# Fitting a nanobody to a bacterial Trm112 family protein

The surface this nanobody covers on its target, a bacterial Trm112 family protein, is built around a short helix near the N-terminus. The helix displays aromatic and aliphatic side chains, and the neighbouring loops add prolines and isoleucines, along with a few charged residues.

The target sequence is: MHTKDLFYASLICPITRMPLKLMSQDQVQAINDKINHRAIVTLQKQTVTEIFTNGLTTEDGRYFYRIDDDIPILLPDEAMMES

The starting nanobody is: QVQLVESGGGSVQAGGSLRLSCAASGNTSNINTMGWFRQAPGKEREGVAALNVEIGRTYYADSVKGRFTVSLDNAKNTVYLQMNSLKPEDTALYYCAAMTLKPDPVTGRPAVTFYWGQGTQVTVSA

Predicted structure:
Amino acid sequence: MHTKDLFYASLICPITRMPLKLMSQDQVQAINDKINHRAIVTLQKQTVTEIFTNGLTTEDGRYFYRIDDDIPILLPDEAMMES
Amino acid sequence: QVQLVESGGGSVQAGGSLRLSCAASGNTSNINTMGWFRQAPGKEREGVAALNVEIGRTYYADSVKGRFTVSLDNAKNTVYLQMNSLKPEDTALYYCAAMTLKPDPVTGRPAVTFYWGQGTQVTVSA
């Protein structure tokens, strides 16, 4: 857990405007397994190929956002979802 | 640039209360989150409370939940930390923090920046 996690937990989804939550490491691993099987796409239906180490998800688990080097990638075009 | 100025620290006996204030100035339109961190001597800085400026939702460390309240006065760009039922373990230097989130104008990727105040001391005696 990083010192800034409390602030990252305050972020909101750029698509739905609903609160996000930090993904557990089990959740990250589950999505990374699906990335390795080309089962995760962007909102524009482009296949996601890069795994990640930390992320944020919506309450319903529909959208995922990677945190790269302590930077939450909260862009609609880079939102990840199960295909 | 965002400047943060804290006030309200001091010394109290255990069980007492203090209210910290943090005024934000400068380029405040990109602030996503304001809140508080603390650091006791020889310990890592830890998050205490956070507030999302857009939706008003609040978040707390487990160690302070139910005792501390973070709030925002939008008209004054000022965040407060009401600290009740204080314990000696709450003794620390308390830092106001603001997290901004905006696109990097060159790369287009999100840029996250943390701004910190200089800190205000809270001392809780047994």

Residues are numbered sequentially along each chain, without an antibody numbering scheme. All structures here are computed, and every verdict on binding comes from a prediction about the interface, with nothing measured. Each round mutates the nanobody and compares the result with the parent sequence, the best design up to that point.

## Round 1: Arg57Trp

Arg57, in the nanobody's CDR2 loop, rests against the target's Pro19. Replacing it with tryptophan is predicted to be damaging.

The indole touches target Ser10 as well as Pro19, but other contacts fall away: binder Tyr59 leaves Ser10, Met99 leaves Tyr8, and Arg109 leaves Ile73. Making room for a rigid, bulky ring may shift the rest of the interface.

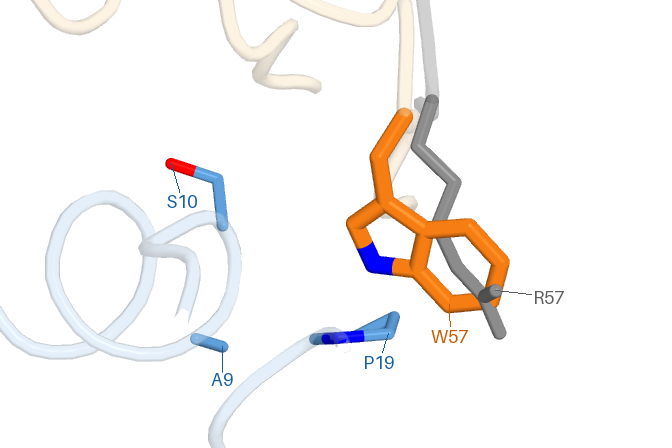
Arg57Trp beside target Ala9, Ser10 and Pro19, with the old side chain gray, the new one orange and the target's residues blue. Throughout, dashed lines are the polar contacts of just the one model drawn; some don't hold up in repeat predictions, and the text doesn't count them.

## Round 2: Glu54Arg and Ala97Leu

Glu54 in CDR2 forms a salt bridge with target Arg17, while Ala97 in CDR3 sits against target Phe7. Together, these mutations are predicted to be severely damaging.

The variant has no reliable docked structure. Arginine could repel Arg17, and leucine could crowd Phe7, but their effects cannot be separated.

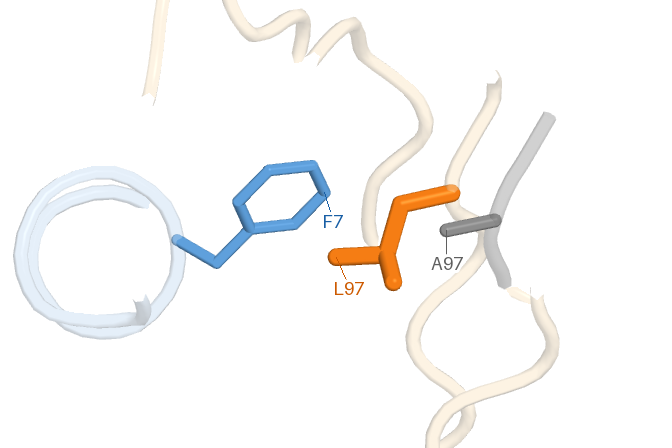
Ala97Leu with the target's Phe7.

## Round 3: Pro110Tyr

Pro110 in CDR3 lies against the target's Ile73 and Leu75. Tyrosine here is predicted to be damaging.

Its contacts are unknown, because the nanobody cannot be placed with confidence. Proline's compact ring restricts the backbone, and it may help shape CDR3 against this target loop.

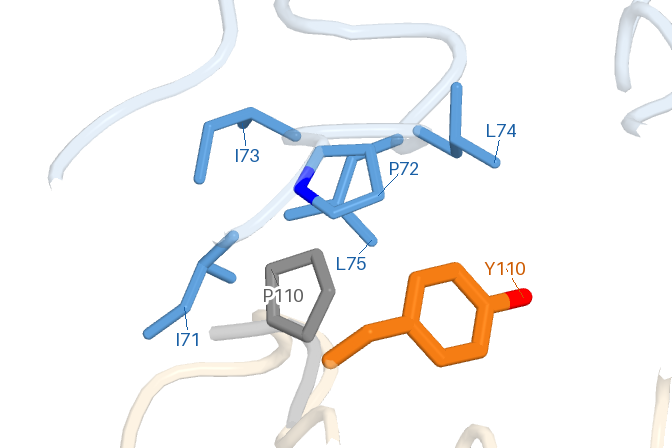
Pro110Tyr alongside the target stretch from Ile71 to Leu75.

## Round 4: Asn32Ser

Asn32 in CDR1 only grazes target Ser10 and Leu11. The change to serine is predicted to be tolerated, with no clear gain, so the parent sequence stays.

Serine still brushes Leu11. Exchanging small polar residues probably matters little at such a peripheral position.

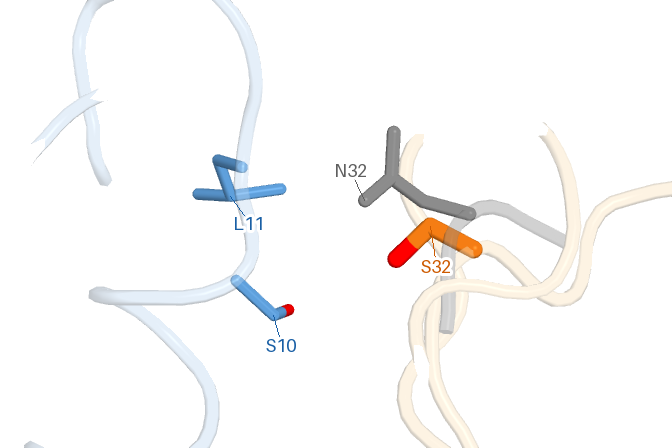
Asn32Ser near target Ser10 and Leu11.

## Round 5: Arg57Gly and Val112Leu

Arg57 leans on target Pro19, and Val112 in CDR3 on target Pro72. This pair is predicted to be tolerated but brings no advantage, and is not kept.

Gly57 has no lasting contact, while Leu112 keeps Pro72. Binder Thr33 gains packing against Ser10, and Arg109 loses Ile73. The arginine at 57 appears dispensable, although the leucine could be compensating.

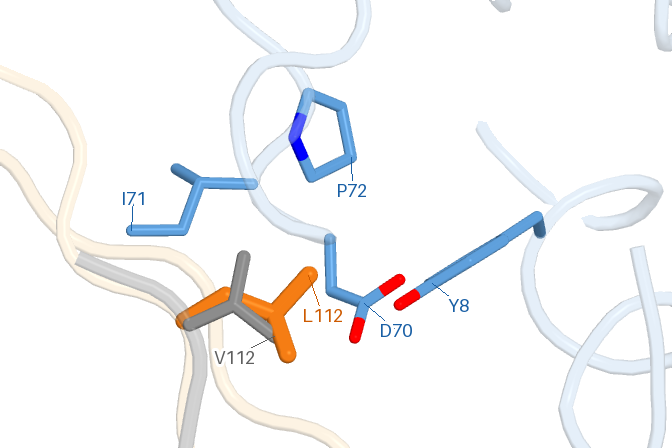
Val112Leu among target Tyr8, Asp70, Ile71 and Pro72.

## Round 6: Tyr59Phe and Phe114His

Both residues cover the target's helix region: Tyr59 in CDR2 meets Leu6, Ala9 and Ser10, and Phe114 in CDR3 meets Lys4, Phe7 and Tyr8. The prediction for the double mutation is damaging.

Phe59 loses Ser10, and His114 retains only Phe7. Binder Met99 also loses Tyr8 and Leu11, though the framework gains contacts with target Met1 and Leu6. The smaller, more polar histidine may cover the aromatic patch poorly, but either mutation could be responsible.

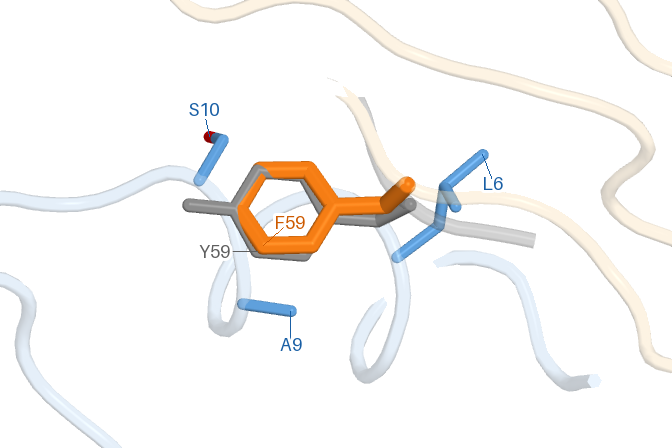
Tyr59Phe with target Leu6, Ala9 and Ser10.

## Round 7: Leu101Tyr and Thr113Tyr

In CDR3, Leu101 just reaches target Leu11 and Leu74, and Thr113 makes no consistent contact. Putting tyrosine at both is predicted to be advantageous, and this becomes the parent sequence.

Tyr101 settles against Leu11, Pro72 and Leu74 and hydrogen bonds to the backbone of the latter two. That suits a target loop offering both greasy side chains and polar backbone groups. Meanwhile, binder Arg109 loses Ile73 and Val112 loses Pro72. Tyr113 stays off the target, so Tyr101 is the likelier contributor, though this round does not isolate it.

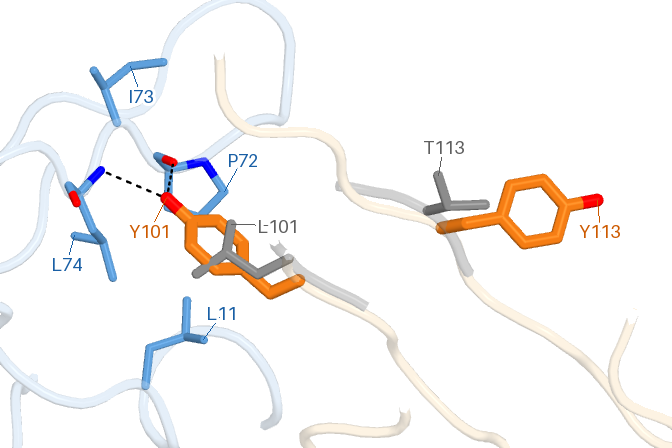
Leu101Tyr and Thr113Tyr with target Leu11, Pro72, Ile73 and Leu74.

## Round 8: Tyr101Ile

The new Tyr101, spanning target Leu11, Pro72 and Leu74, now changes alone. Isoleucine is predicted to be damaging.

It holds only Leu11, and the backbone hydrogen bonds disappear. Binder Arg109 regains Ile73, while Val112 loses Ile71. With Tyr113 unchanged, this shows that position 101 matters in itself, probably through tyrosine's reach and hydrogen bonding.

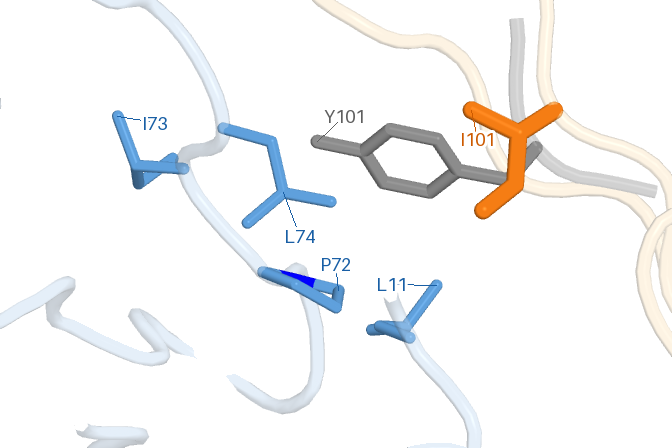
Tyr101Ile with target Leu11, Pro72, Ile73 and Leu74.

## Round 9: Gly108Leu

Gly108 in CDR3 makes only glancing contact with target Leu75. Leucine at this position is predicted to be highly damaging.

No dependable arrangement of the complex emerges, so contacts offer no explanation. Glycine may permit a turn that leucine disfavors, or there may be no room for a side chain.

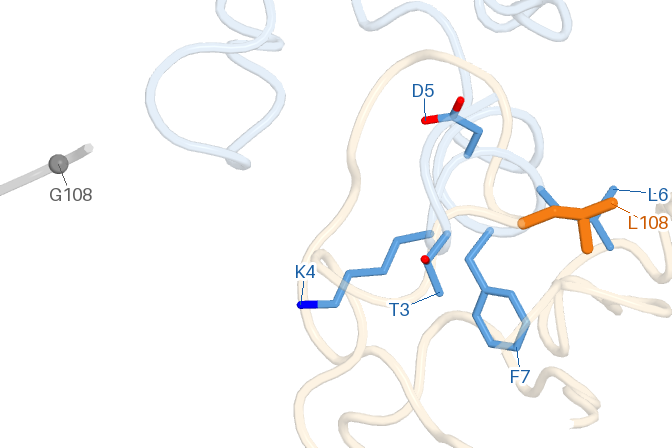
Gly108Leu overlaid on the earlier design's pose, with target Thr3 through Phe7.

## Round 10: Tyr59Val

In the current parent sequence, Tyr59 touches target Leu6 and Ser10. Valine is predicted to be advantageous and is carried forward.

Val59 contacts Leu6, Ala9 and Ser10. Nearby, binder Asn52 gains packing against Ser10, and Arg57 hydrogen bonds to the backbone of target Ala9 and Leu20, although Tyr101 loses Leu11. A compact hydrophobic residue may let CDR2 sit closer to the helix.

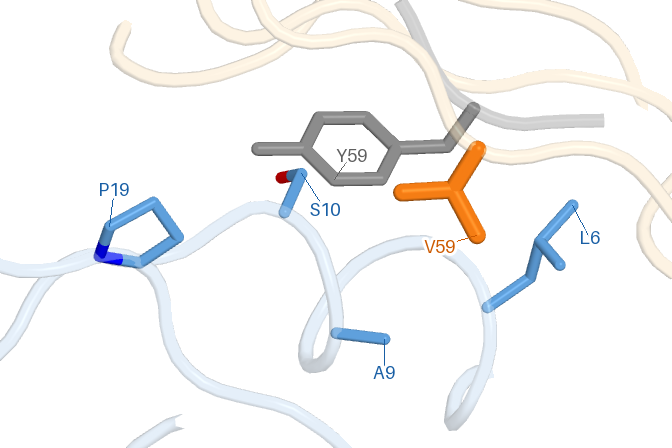
Tyr59Val beside target Leu6, Ala9, Ser10 and Pro19.

## Round 11: Ile55Thr and Phe114Tyr

Ile55 in CDR2 meets target Ile12, while Phe114 covers target Lys4, Phe7 and Tyr8. The combination is predicted to be strongly damaging.

Thr55 still reaches Ile12, but Tyr114 loses Tyr8. Binder Phe37 trades Lys4 for Leu6, and Ala50 comes off Phe7. Both mutations put a hydroxyl into a nonpolar contact, and either might carry a cost for burying it.

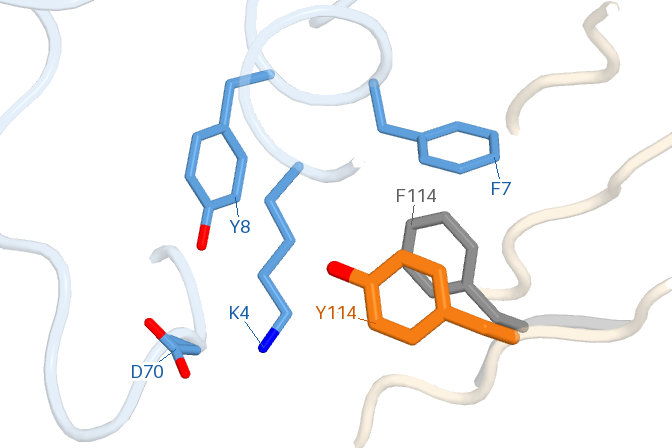
Phe114Tyr among target Lys4, Phe7, Tyr8 and Asp70.

## Round 12: Asn30Asp and Arg57Ser

Asn30 in CDR1 has no regular partner on the target. Arg57 now bonds to the backbone of target Ala9 and Leu20 and lies against Ser10 and Pro19. The two mutations are predicted to be advantageous, and both join the parent sequence.

Asp30 remains unengaged, Ser57 only skims Ser10, and binder Tyr101 recovers Leu11. The contacts do not readily explain a gain that comes with lost hydrogen bonds. Less bulk at 57 or a more negative overall charge might contribute.

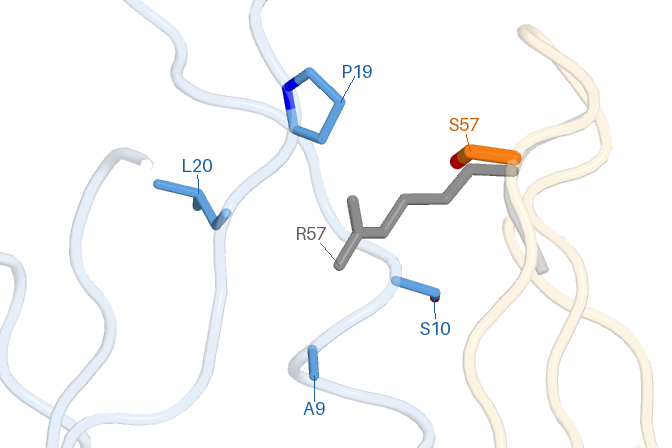
Arg57Ser near target Ala9, Ser10, Pro19 and Leu20.

## Round 13: Pro110Ser and Phe114Trp

Pro110 rests on target Leu75, and Phe114 on target Lys4, Phe7 and Tyr8. Changing both is predicted to be damaging.

Trp114 keeps the same partners, whereas Ser110 merely brushes Ile71 through Leu74. Binder Pro105 takes over Leu75, and Arg109 loses its salt bridge to target Glu78. Removing the proline may rearrange CDR3, though a cost from tryptophan's bulk cannot be excluded.

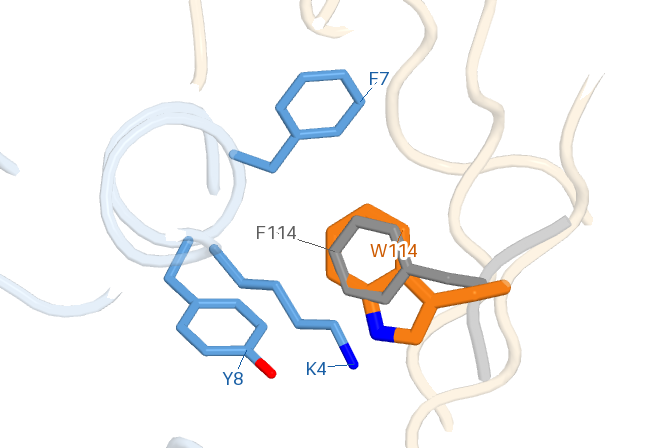
Phe114Trp with target Lys4, Phe7 and Tyr8.

## Round 14: Gly35His and Pro110Phe

Gly35 in CDR1 lies just within reach of target Phe7, and Pro110 contacts target Leu75. Here the predicted effect is severely damaging.

The complex is too uncertain to read contacts from. Histidine might fill space that Phe7 needs, while phenylalanine, like the earlier replacements at 110, removes proline's backbone constraint.

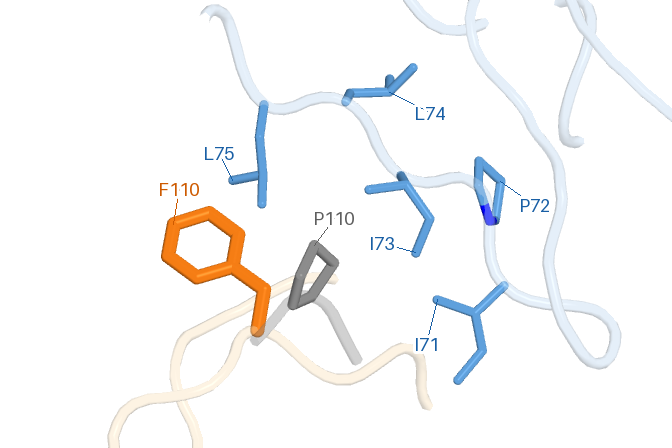
Pro110Phe overlaid on the earlier design's pose, with target Ile71 through Leu75.

## Round 15: Val59Leu and Tyr101Phe

Val59 fits against target Leu6, Ala9 and Ser10. Tyr101 contacts target Leu11, Pro72 and Leu74, bonding to the backbone of the last two. These mutations are predicted to be highly damaging.

Leu59 keeps valine's partners. Phe101 stays against Pro72 and Leu74 but loses Leu11 and the hydrogen bonds. This suggests that the tyrosine hydroxyl matters, although extra bulk at 59 may share the blame.

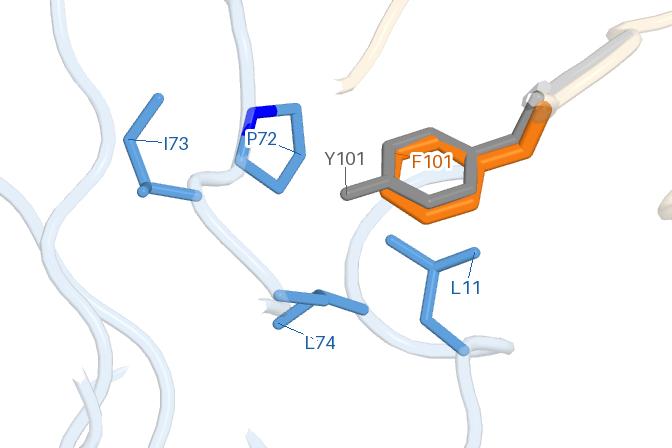
Tyr101Phe beside target Leu11, Pro72, Ile73 and Leu74.

## Round 16: Arg109Thr and Phe114Tyr

Arg109 in CDR3 pairs with target Glu78, and Phe114 sits on target Lys4, Phe7 and Tyr8. The joint change is predicted to be strongly damaging.

Short, neutral Thr109 loses the salt bridge and finds no other steady partner. As in round 11, Tyr114 loses Tyr8, binder Phe37 leaves Lys4, and Ala50 leaves Phe7. That repetition casts suspicion on the added hydroxyl at 114, though neither round tests it alone.

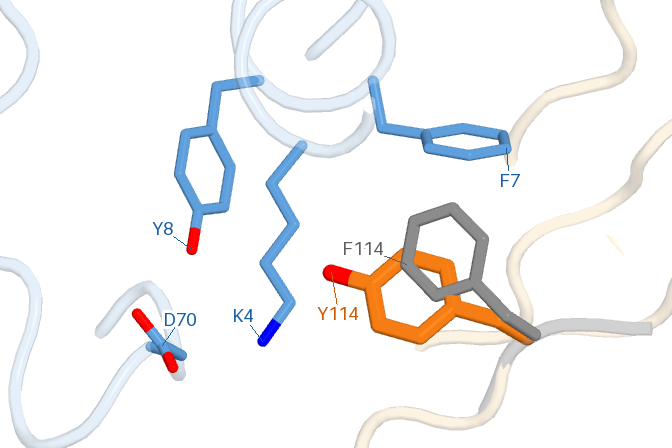
Phe114Tyr with target Lys4, Phe7, Tyr8 and Asp70.

## Round 17: Val59Tyr and Met99Leu

Val59, against target Leu6, Ala9 and Ser10, reverts to tyrosine. Met99 in CDR3, against target Phe7, Tyr8 and Leu11, becomes leucine. The result is predicted to be very damaging.

Tyr59 touches the same residues as valine, but Leu99 misses Leu11. Binder Tyr101 also loses Leu11, and Val112 loses Tyr8. Undoing round 10 probably accounts for some of the loss, and branched leucine may fit less well than long, flexible methionine.

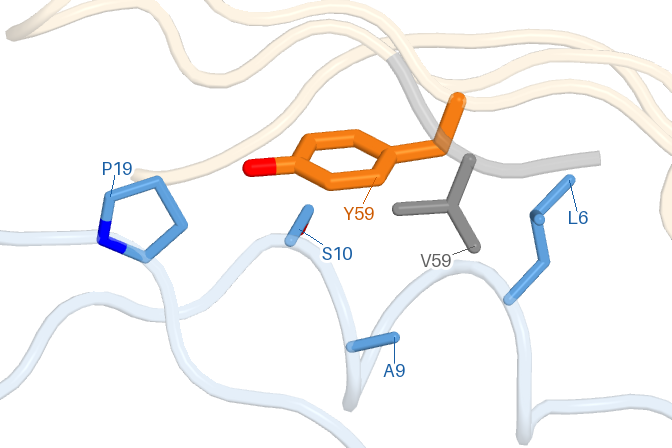
Val59Tyr beside target Leu6, Ala9, Ser10 and Pro19.

## Round 18: Met99Asp

Met99, nestled among target Phe7, Tyr8 and Leu11, now changes on its own. Aspartate is predicted to be severely damaging.

The variant yields no trustworthy binding geometry. A short, charged side chain would probably both underfill this hydrophobic site and shed its water without finding a partner.

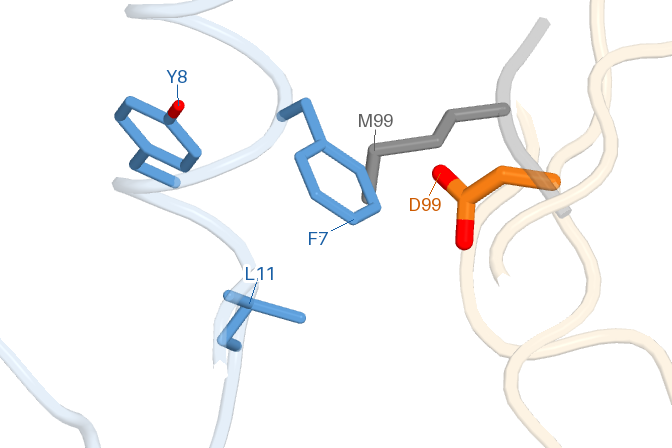
Met99Asp among target Phe7, Tyr8 and Leu11.

## The final design

The best design is the parent sequence established in round 12, carrying Asn30Asp, Arg57Ser, Tyr59Val, Leu101Tyr and Thr113Tyr. Together these are predicted to be strongly advantageous over the start, and the interface is modelled with confidence.

Its sequence is: QVQLVESGGGSVQAGGSLRLSCAASGNTSDINTMGWFRQAPGKEREGVAALNVEIGSTVYADSVKGRFTVSLDNAKNTVYLQMNSLKPEDTALYYCAAMTYKPDPVTGRPAVYFYWGQGTQVTVSA

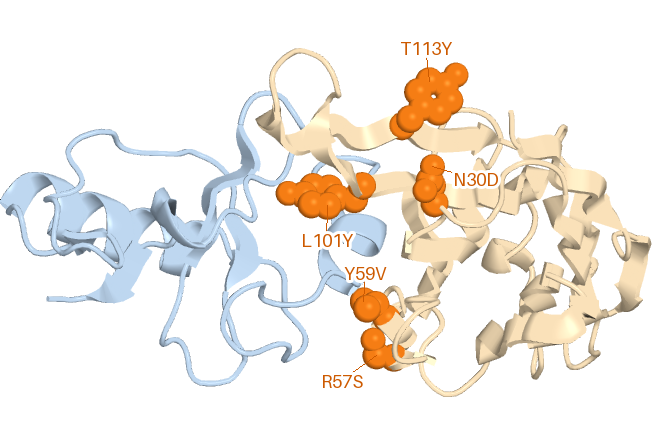
The whole final complex, with the target pale blue, the binder pale orange and the side chains that differ from the start as orange spheres.

## What this target wants from a binder

The predictions favor a close hydrophobic fit around the target's first helix. Target Phe7 is surrounded by binder Thr33, Phe37, Ala50, Ala97, Met99 and Phe114. Flexible, nonpolar methionine suits position 99, and compact valine is preferred to tyrosine at 59. Phenylalanine is the best-supported choice at 114, although its replacements all come paired with other mutations.

Against the target loop bearing Pro72 and Leu74, they favor tyrosine at 101, which offers both packing and hydrogen bonds to the backbone. Binder Gly108 and Pro110 are worth keeping, probably for the shape of CDR3. Polar contacts complete the modelled interface: binder Thr33 and Asn52 bond to target Ser10, while binder Glu54 and Arg109 pair with target Arg17 and Glu78, respectively. Small residues appear sufficient at 32 and 57.

The predictions argue against aspartate at 99, isoleucine at 101 and bulky replacements at 57, 108 or 110. Less directly, the paired mutations warn against enlarging 35 or 97 beside target Phe7, adding a hydroxyl at 114, removing the one at 101, or breaking either salt bridge.